Mutating a nanobody against a DtxR-type helix-turn-helix protein

The target is a bacterial protein with a DtxR-type helix-turn-helix domain, and the binder is a nanobody of 120 residues.

Target sequence: MPQKKQRSALGSSATVEDYLERILELINVKGYARVVDIAAALKISQASVTNMVQRLDGEGLLKYEKYRGLVLTTAGETLAMSACETVTR

Starting nanobody: QVKLQQSGGGLVQPGGSLRLSCAASESIRLFIAMGWYRQAPGNQRELVATILVGDRIEYADSVKGRFTISRDNAKNTVYLQMNNLEPGDTAVYYCNLRRLNSDGTSSDYWGQGTQVTVSS

The site is mostly helical. It offers hydrophobic side chains such as Val16, Leu56, Ala75 and Leu79, plus Leu61 on a strand, among the charged Glu17, Arg55 and Glu59. All three of the nanobody's binding loops, CDR1, CDR2 and CDR3, reach it. Residues are numbered sequentially along each chain, with no antibody numbering scheme.

Every structure and binding effect here is computed, and none is measured. Each step mutates the working design, meaning the best one so far, and is compared with it.

1. Q: Would alanine in place of Val53 help or hurt the predicted interaction with the target? A: Help. In CDR2, the valine rests against the target's Ala75, Thr78 and Leu79. Alanine gives up Thr78 but keeps the others, and the binder's Ile32 now reaches target Leu61. A smaller side chain may let the nanobody settle more comfortably against this helix. The variant becomes the working design.

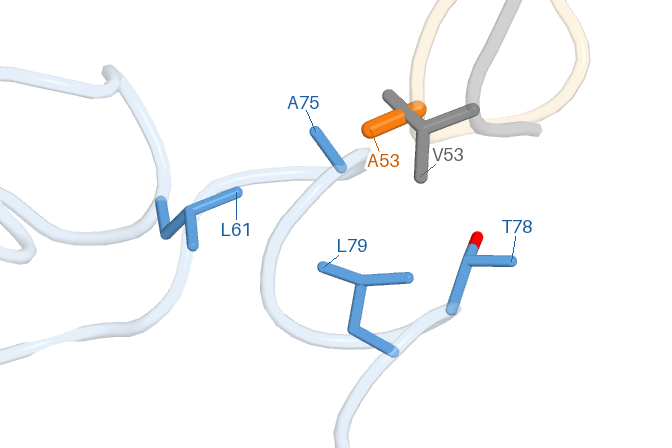
Alanine in place of Val53 beside target Leu61, Ala75, Thr78 and Leu79, with the old side chain gray, the new one orange and the target blue, as in all the close-ups. Here and below, any dashes link polar atoms that lie close in one sampled model; the text follows the consensus of the predictions, so the two can differ.

2. Q: Is a variant with serine in place of Ala53, valine in place of Gly54, phenylalanine in place of Ser102 and threonine in place of Ser106 an upgrade or a downgrade? A: A large predicted downgrade, with no reliable pose. Beforehand, Ala53 and Gly54 of CDR2 lie by the target's Ala75, while in CDR3 Ser102 meets target Thr15 and Val16, and Ser106 hydrogen-bonds to Glu59. Every replacement is larger, so crowding is plausible, but no single mutation can be blamed.

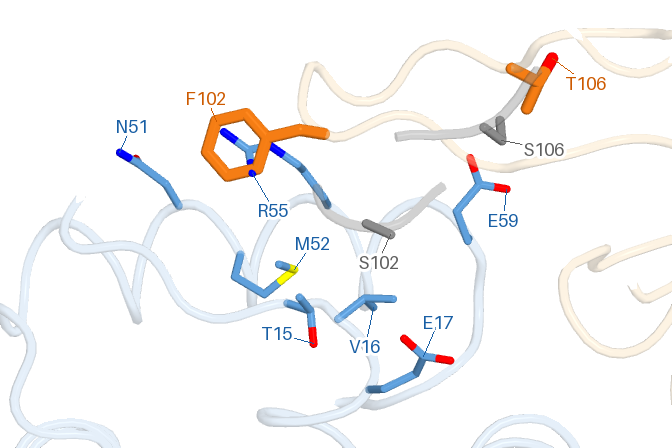
Phenylalanine at 102 and threonine at 106, laid onto the earlier pose near target Thr15, Val16, Glu17 and Glu59.

3. Q: Would serine in place of Arg29, tyrosine in place of Phe31, methionine in place of Ser102 and glutamine in place of Asp103 hurt the binder's grip? A: Yes, predicted binding weakens sharply, and the model cannot place the variant with confidence. In CDR1, Arg29 hydrogen-bonds to the backbone of target Ser82, probably beyond a serine's reach, and Phe31 grazes Leu79. In CDR3, the backbones of Ser102 and Asp103 bond to target Val16 and Arg55. Which mutation does the damage is unclear.

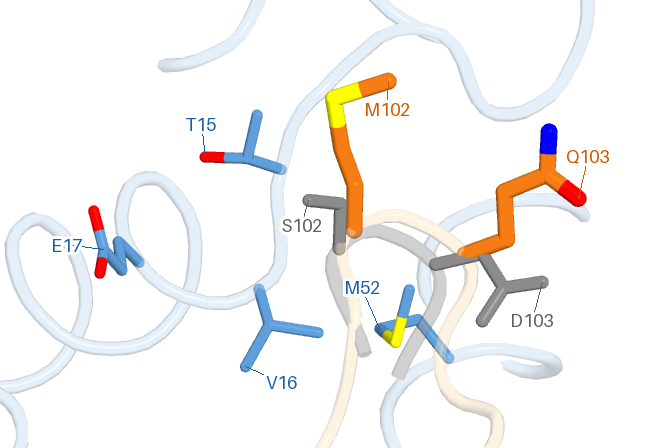
Methionine at 102 and glutamine at 103, with target Thr15, Val16, Glu17 and Met52.

4. Q: Does lysine in place of Arg29 make this binder stickier? A: Yes, the model finds it stickier. Lysine retains the hydrogen bond to the backbone of target Ser82 and adds packing against Ser82 and Thr86. It carries the same positive charge with a slimmer tip, which may fit this end of the helix better. Lys29 joins the working design.

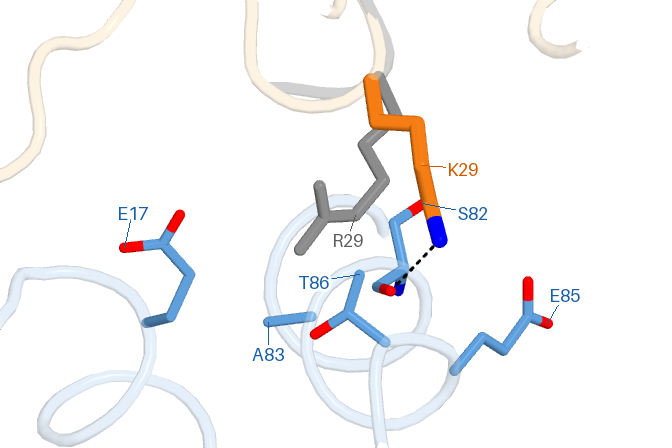
Lysine in place of Arg29, with target Glu17, Ser82, Ala83, Glu85 and Thr86.

5. Q: What is the call on glycine in place of Ser106: keep, cut or indifferent? A: Cut; predicted binding worsens. The serine's hydrogen bond to target Glu59 disappears, and glycine only brushes that residue. The binder's Leu100 picks up target Leu56, but its Ile32 loses Leu61. In this setting, the new packing apparently does not cover the losses.

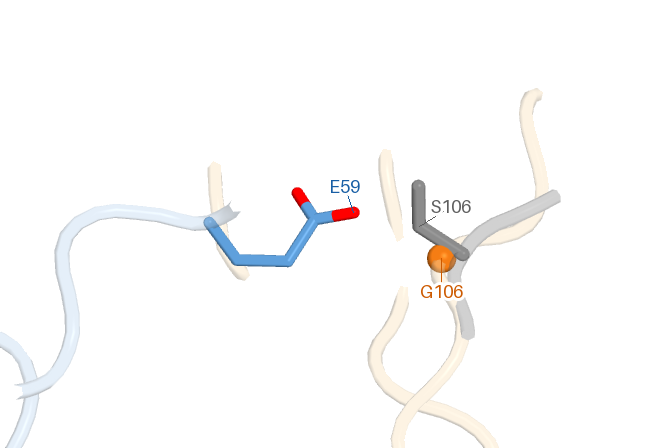
Glycine in place of Ser106, beside target Glu59.

6. Q: What does tryptophan in place of Leu100 do to affinity? A: It lowers predicted affinity a great deal, leaving no dependable pose. This CDR3 leucine nestles against the target's Val16 and Leu61. Tryptophan is hydrophobic too, but its broad, rigid rings are probably too much for the space. Leu100 stays.

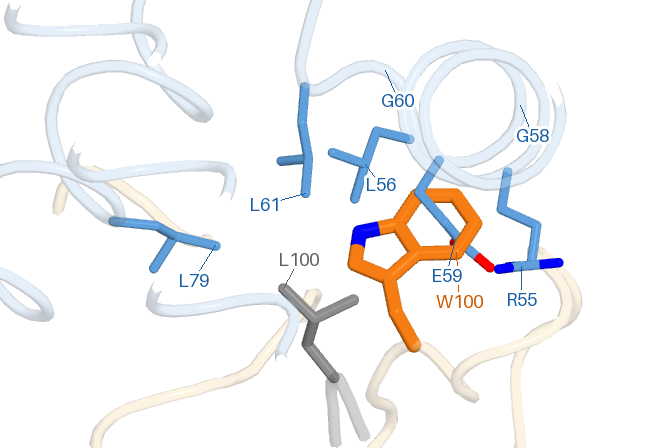
Tryptophan in place of Leu100, laid onto the earlier pose among target Arg55, Leu56, Glu59, Leu61 and Leu79.

7. Q: Would glutamate in place of Ser107 help or hurt the interaction? A: Hurt, according to the model. Neither residue makes lasting contact with the target from this CDR3 position, so the contacts do not explain the result. The serine stays.

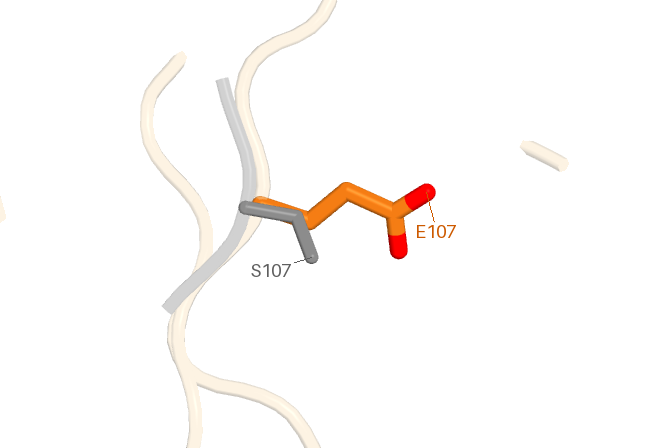
Glutamate in place of Ser107, with no target residue close enough to draw.

8. Q: Is leucine in place of Gly104 an upgrade or a downgrade for binding? A: A steep downgrade in the prediction, with no trustworthy pose. The glycine in CDR3 skims the target's Val16, Met52, Arg55 and Glu59. Leucine may have no room there, or the loop may need a bend that glycine makes easily. Even a residue with only faint contacts can be hard to replace.

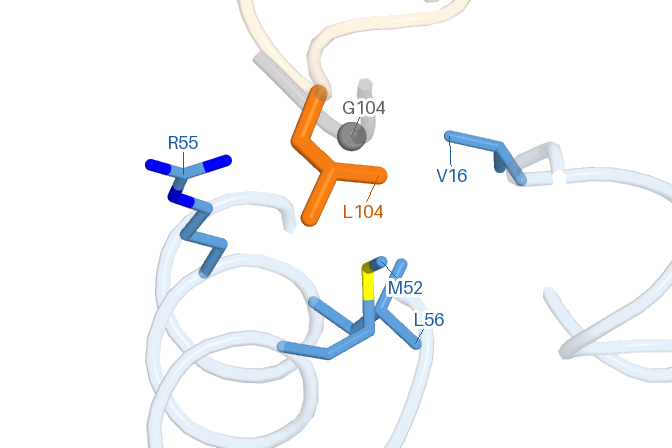
Leucine in place of Gly104, with target Val16, Met52, Arg55 and Leu56.

9. Q: Would lysine in place of both Arg56 and Arg98, aspartate in place of Asn101 and serine in place of Thr105 hurt the grip? A: Yes, they are expected to weaken binding. Lys98 preserves the CDR3 salt bridge to target Glu59, positions 101 and 105 still graze target Val16 and Arg55, and the binder's position 56, in CDR2, stays clear of the interface. The visible loss is indirect, as the binder's Ile32 leaves target Leu61. These conservative mutations are dropped, with no clear culprit.

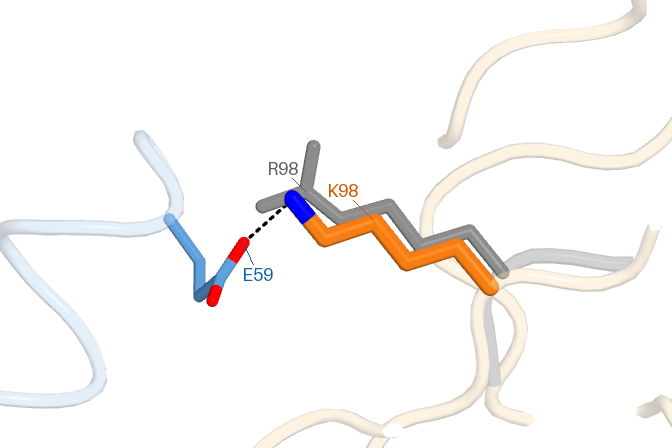
Lysine in place of Arg98, beside target Glu59.

10. Q: Does arginine in place of Ser106 make the binder stickier? A: No, it is predicted to be far less sticky. A positive charge near target Glu59 sounds attractive, yet arginine hardly meets it, and the serine's hydrogen bond is gone. The binder's Arg98 also loses its salt bridge to Glu59, while Ile32 and Ala53 come away from target Leu61 and Leu79. The long side chain seems to unseat the surrounding interface.

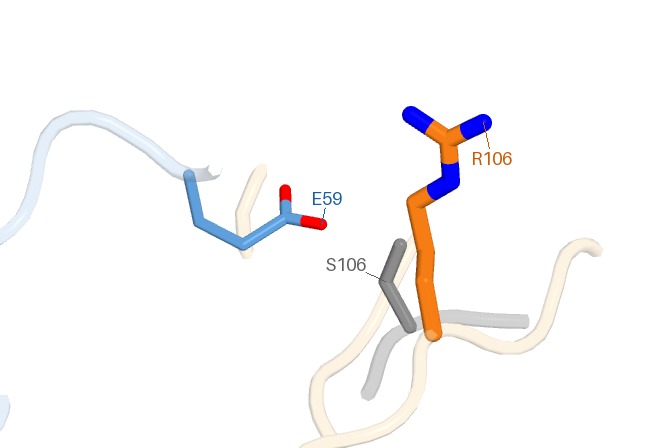
Arginine in place of Ser106, beside target Glu59.

11. Q: What is the call on tryptophan in place of Phe31, lysine in place of Arg99, glycine in place of Ser106 and glutamate in place of Ser107? A: Keep; predicted binding improves. Trp31 grazes target Leu79 as phenylalanine did, and positions 99 and 107 in CDR3 still make no lasting contact. Gly106, though, now hydrogen-bonds to target Glu59 through its backbone. Elsewhere, Lys29 forms a salt bridge with target Glu17, the Gly54 backbone bonds to Thr78, and Leu100 reaches Leu56, although Ile32 loses Leu61. Gly106 and Glu107 each did worse alone, so the credit goes to the combination, which may seat the loops differently. All four enter the working design.

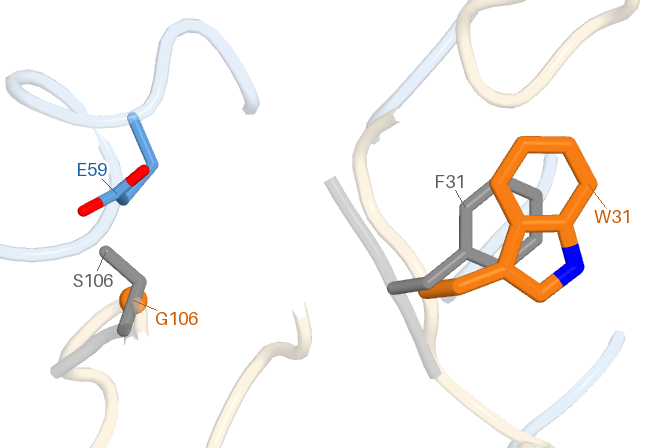
Glycine in place of Ser106 and tryptophan in place of Phe31, with target Glu59.

12. Q: What does leucine in place of Asn101 do to affinity? A: It leaves predicted affinity about unchanged. Both side chains only brush target Val16 from CDR3, so the added hydrophobic surface presumably has little to bury itself against. Asn101 stays.

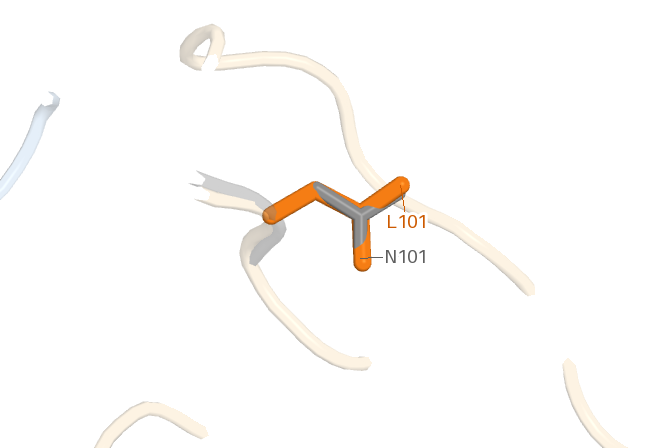
Leucine in place of Asn101, with no target residue close enough to draw.

13. Q: Would asparagine in place of Thr105 help or hurt the interaction? A: Neither, really, in the model. This CDR3 position lightly touches the target's Arg55 and Glu59 before and after. Asparagine could in principle hydrogen-bond to either, but no such bond appears, and the working design keeps threonine.

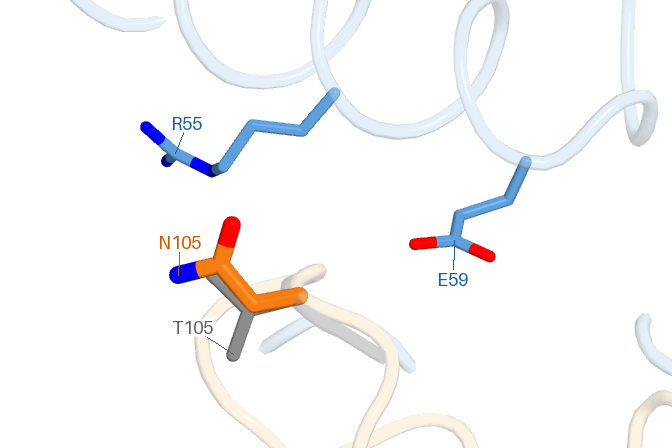
Asparagine in place of Thr105, with target Arg55 and Glu59.

14. Q: Is a variant with valine in place of Ala53, glutamine in place of Gly54, isoleucine in place of Gly104 and histidine in place of Gly106 an upgrade or a downgrade? A: A major predicted downgrade, without a credible pose. All four add bulk close to the target: Ala53 lies on its Ala75 and Leu79, Gly104 skims its Met52 and Arg55, and the backbones of Gly54 and Gly106 bond to its Thr78 and Glu59. Step 8 makes position 104 a suspect, but the effects cannot be separated.

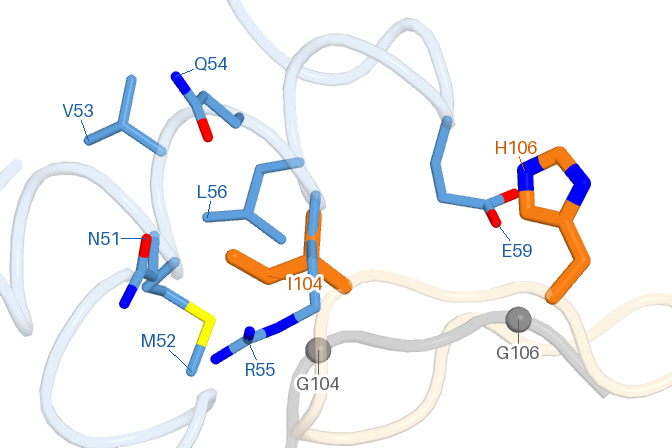
Isoleucine at 104 and histidine at 106, laid onto the earlier pose near target Met52, Arg55, Leu56 and Glu59.

15. Q: Would valine in place of Gly54 hurt the binder's grip? A: Yes, modelled binding weakens. Valine gains packing on the target's Thr74 and Ala75 but gives up the backbone hydrogen bond to Thr78. The binder's Ala53 also slips off target Ala75, and Lys29 stops resting on Ser82. The branched side chain probably props CDR2 away from the helix, so glycine stays.

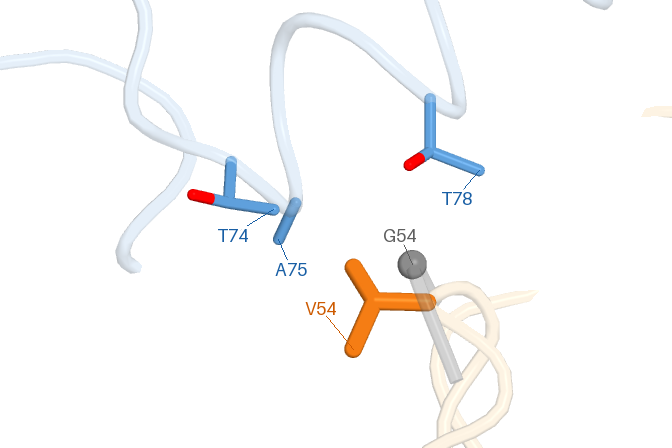
Valine in place of Gly54, with target Thr74, Ala75 and Thr78.

16. Q: Do phenylalanine in place of Lys29, methionine in place of Trp31, aspartate in place of Leu100 and glutamine in place of Asp103 make the binder stickier? A: No, far less sticky by the model, which finds no convincing pose. Phenylalanine cannot make lysine's salt bridge with target Glu17, and aspartate brings a charge to where leucine meets target Val16, Leu56 and Leu61. Either could be costly, though the mutations at Trp31, by target Leu79, and Asp103, by Arg55, may contribute.

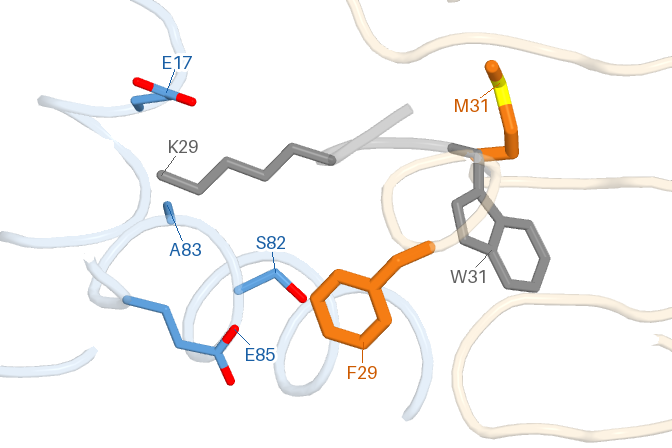
Phenylalanine at 29 and methionine at 31, laid onto the earlier pose with target Glu17, Ser82, Ala83 and Glu85.

17. Q: What is the call on threonine in place of Gly106? A: Cut; predicted binding worsens greatly. Threonine presses against target Glu59 without glycine's backbone hydrogen bond. The binder's Ile32 trades target Glu59 for Leu61, Lys29 loses its salt bridge to Glu17, and Leu100 loses Leu56. Taken with the arginine result, this suggests little room here for anything larger than serine.

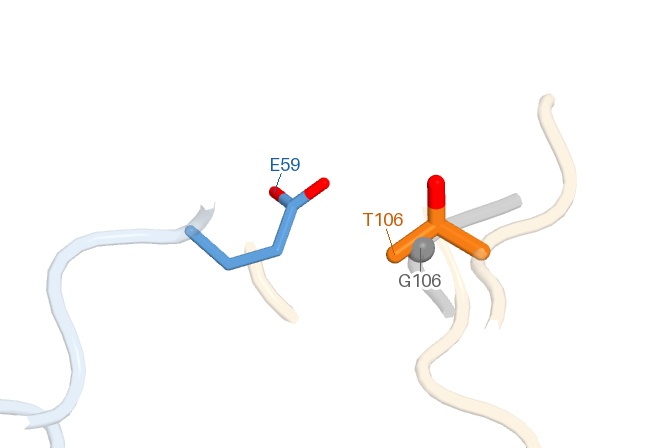
Threonine in place of Gly106, beside target Glu59.

18. Q: What does glutamine in place of Ser102 do to affinity? A: It leaves computed affinity much as it was. The backbone-to-backbone hydrogen bond with target Val16 survives, and glutamine adds hydrogen bonds and packing with Thr15 and Glu17. The cost of immobilizing a flexible polar side chain and stripping its water may cancel those gains. Ser102 stays.

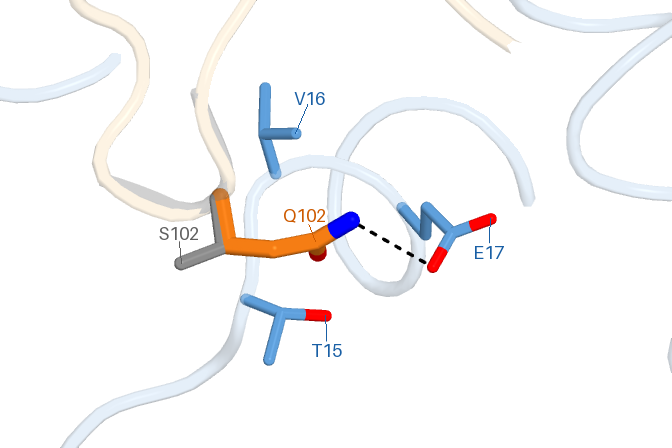
Glutamine in place of Ser102, with target Thr15, Val16 and Glu17.

19. Q: Would arginine in place of Lys29, histidine in place of Leu30, isoleucine in place of Leu100 and leucine in place of Asn101 help or hurt the interaction? A: Hurt, and badly, in the prediction. Arg29 loses the salt bridge to target Glu17 and the packing on Ser82 and Ala83. Its CDR1 neighbor His30 hydrogen-bonds to Glu17 but gives up leucine's contacts with Leu79 and Ala83. Ile100 keeps target Val16 and Leu61 while swapping Leu56 for Glu59. Leu101 still grazes Val16 and was neutral alone, so suspicion falls on the other three.

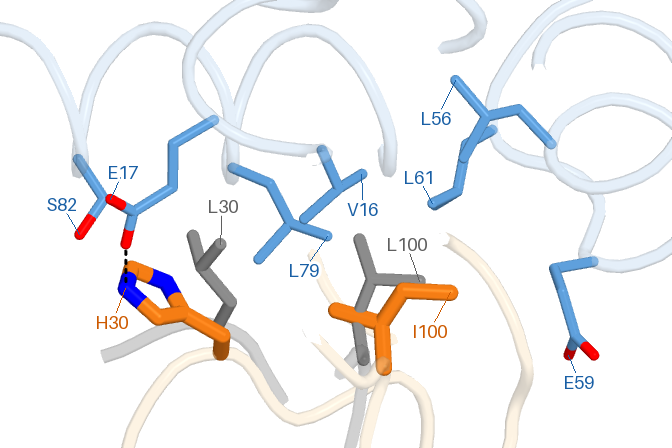
Isoleucine at 100 and histidine at 30, with target Val16, Glu17, Leu56, Glu59, Leu61, Leu79 and Ser82.

The best design overall comes from step 11 and differs from the start by Lys29, Trp31, Ala53, Lys99, Gly106 and Glu107. It is predicted to bind far better than the starting nanobody, with a confidently modelled interface.

Final nanobody: QVKLQQSGGGLVQPGGSLRLSCAASESIKLWIAMGWYRQAPGNQRELVATILAGDRIEYADSVKGRFTISRDNAKNTVYLQMNNLEPGDTAVYYCNLRKLNSDGTGEDYWGQGTQVTVSS

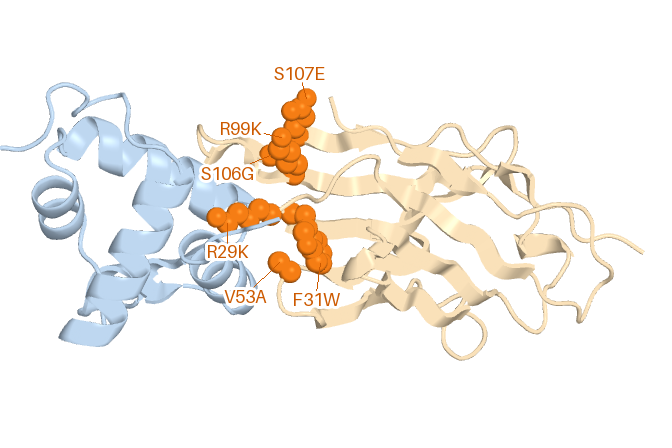
The final complex, with the target pale blue, the binder pale orange and the side chains that differ from the start as orange spheres.

So what does this target want? The predictions favor medium-sized hydrophobic side chains on its nonpolar patches: Leu100 against target Val16, Leu56 and Leu61, and Leu30 against Leu79 and Ala83. They favor positive partners for its glutamates, with Lys29 at Glu17 and Arg98 at Glu59, where the binder's Ile32 also packs.

Where the loops run close to the target, the predictions favor small residues: Ala53 against target Ala75 and Leu79, and glycine at 54, 104 and 106. Gly106 comes with a caveat, since it is favored only as part of the step 11 combination. The binder's backbone does much of the hydrogen bonding, from positions 54, 102, 103 and 106 to target Thr78, Val16, Arg55 and Glu59 respectively.

Positions 101, 102 and 105 each accept a substitution with no predicted gain. What the predictions advise against is added bulk at 54, 100, 104 or 106, and especially any new contact that comes at the price of an existing salt bridge or backbone hydrogen bond.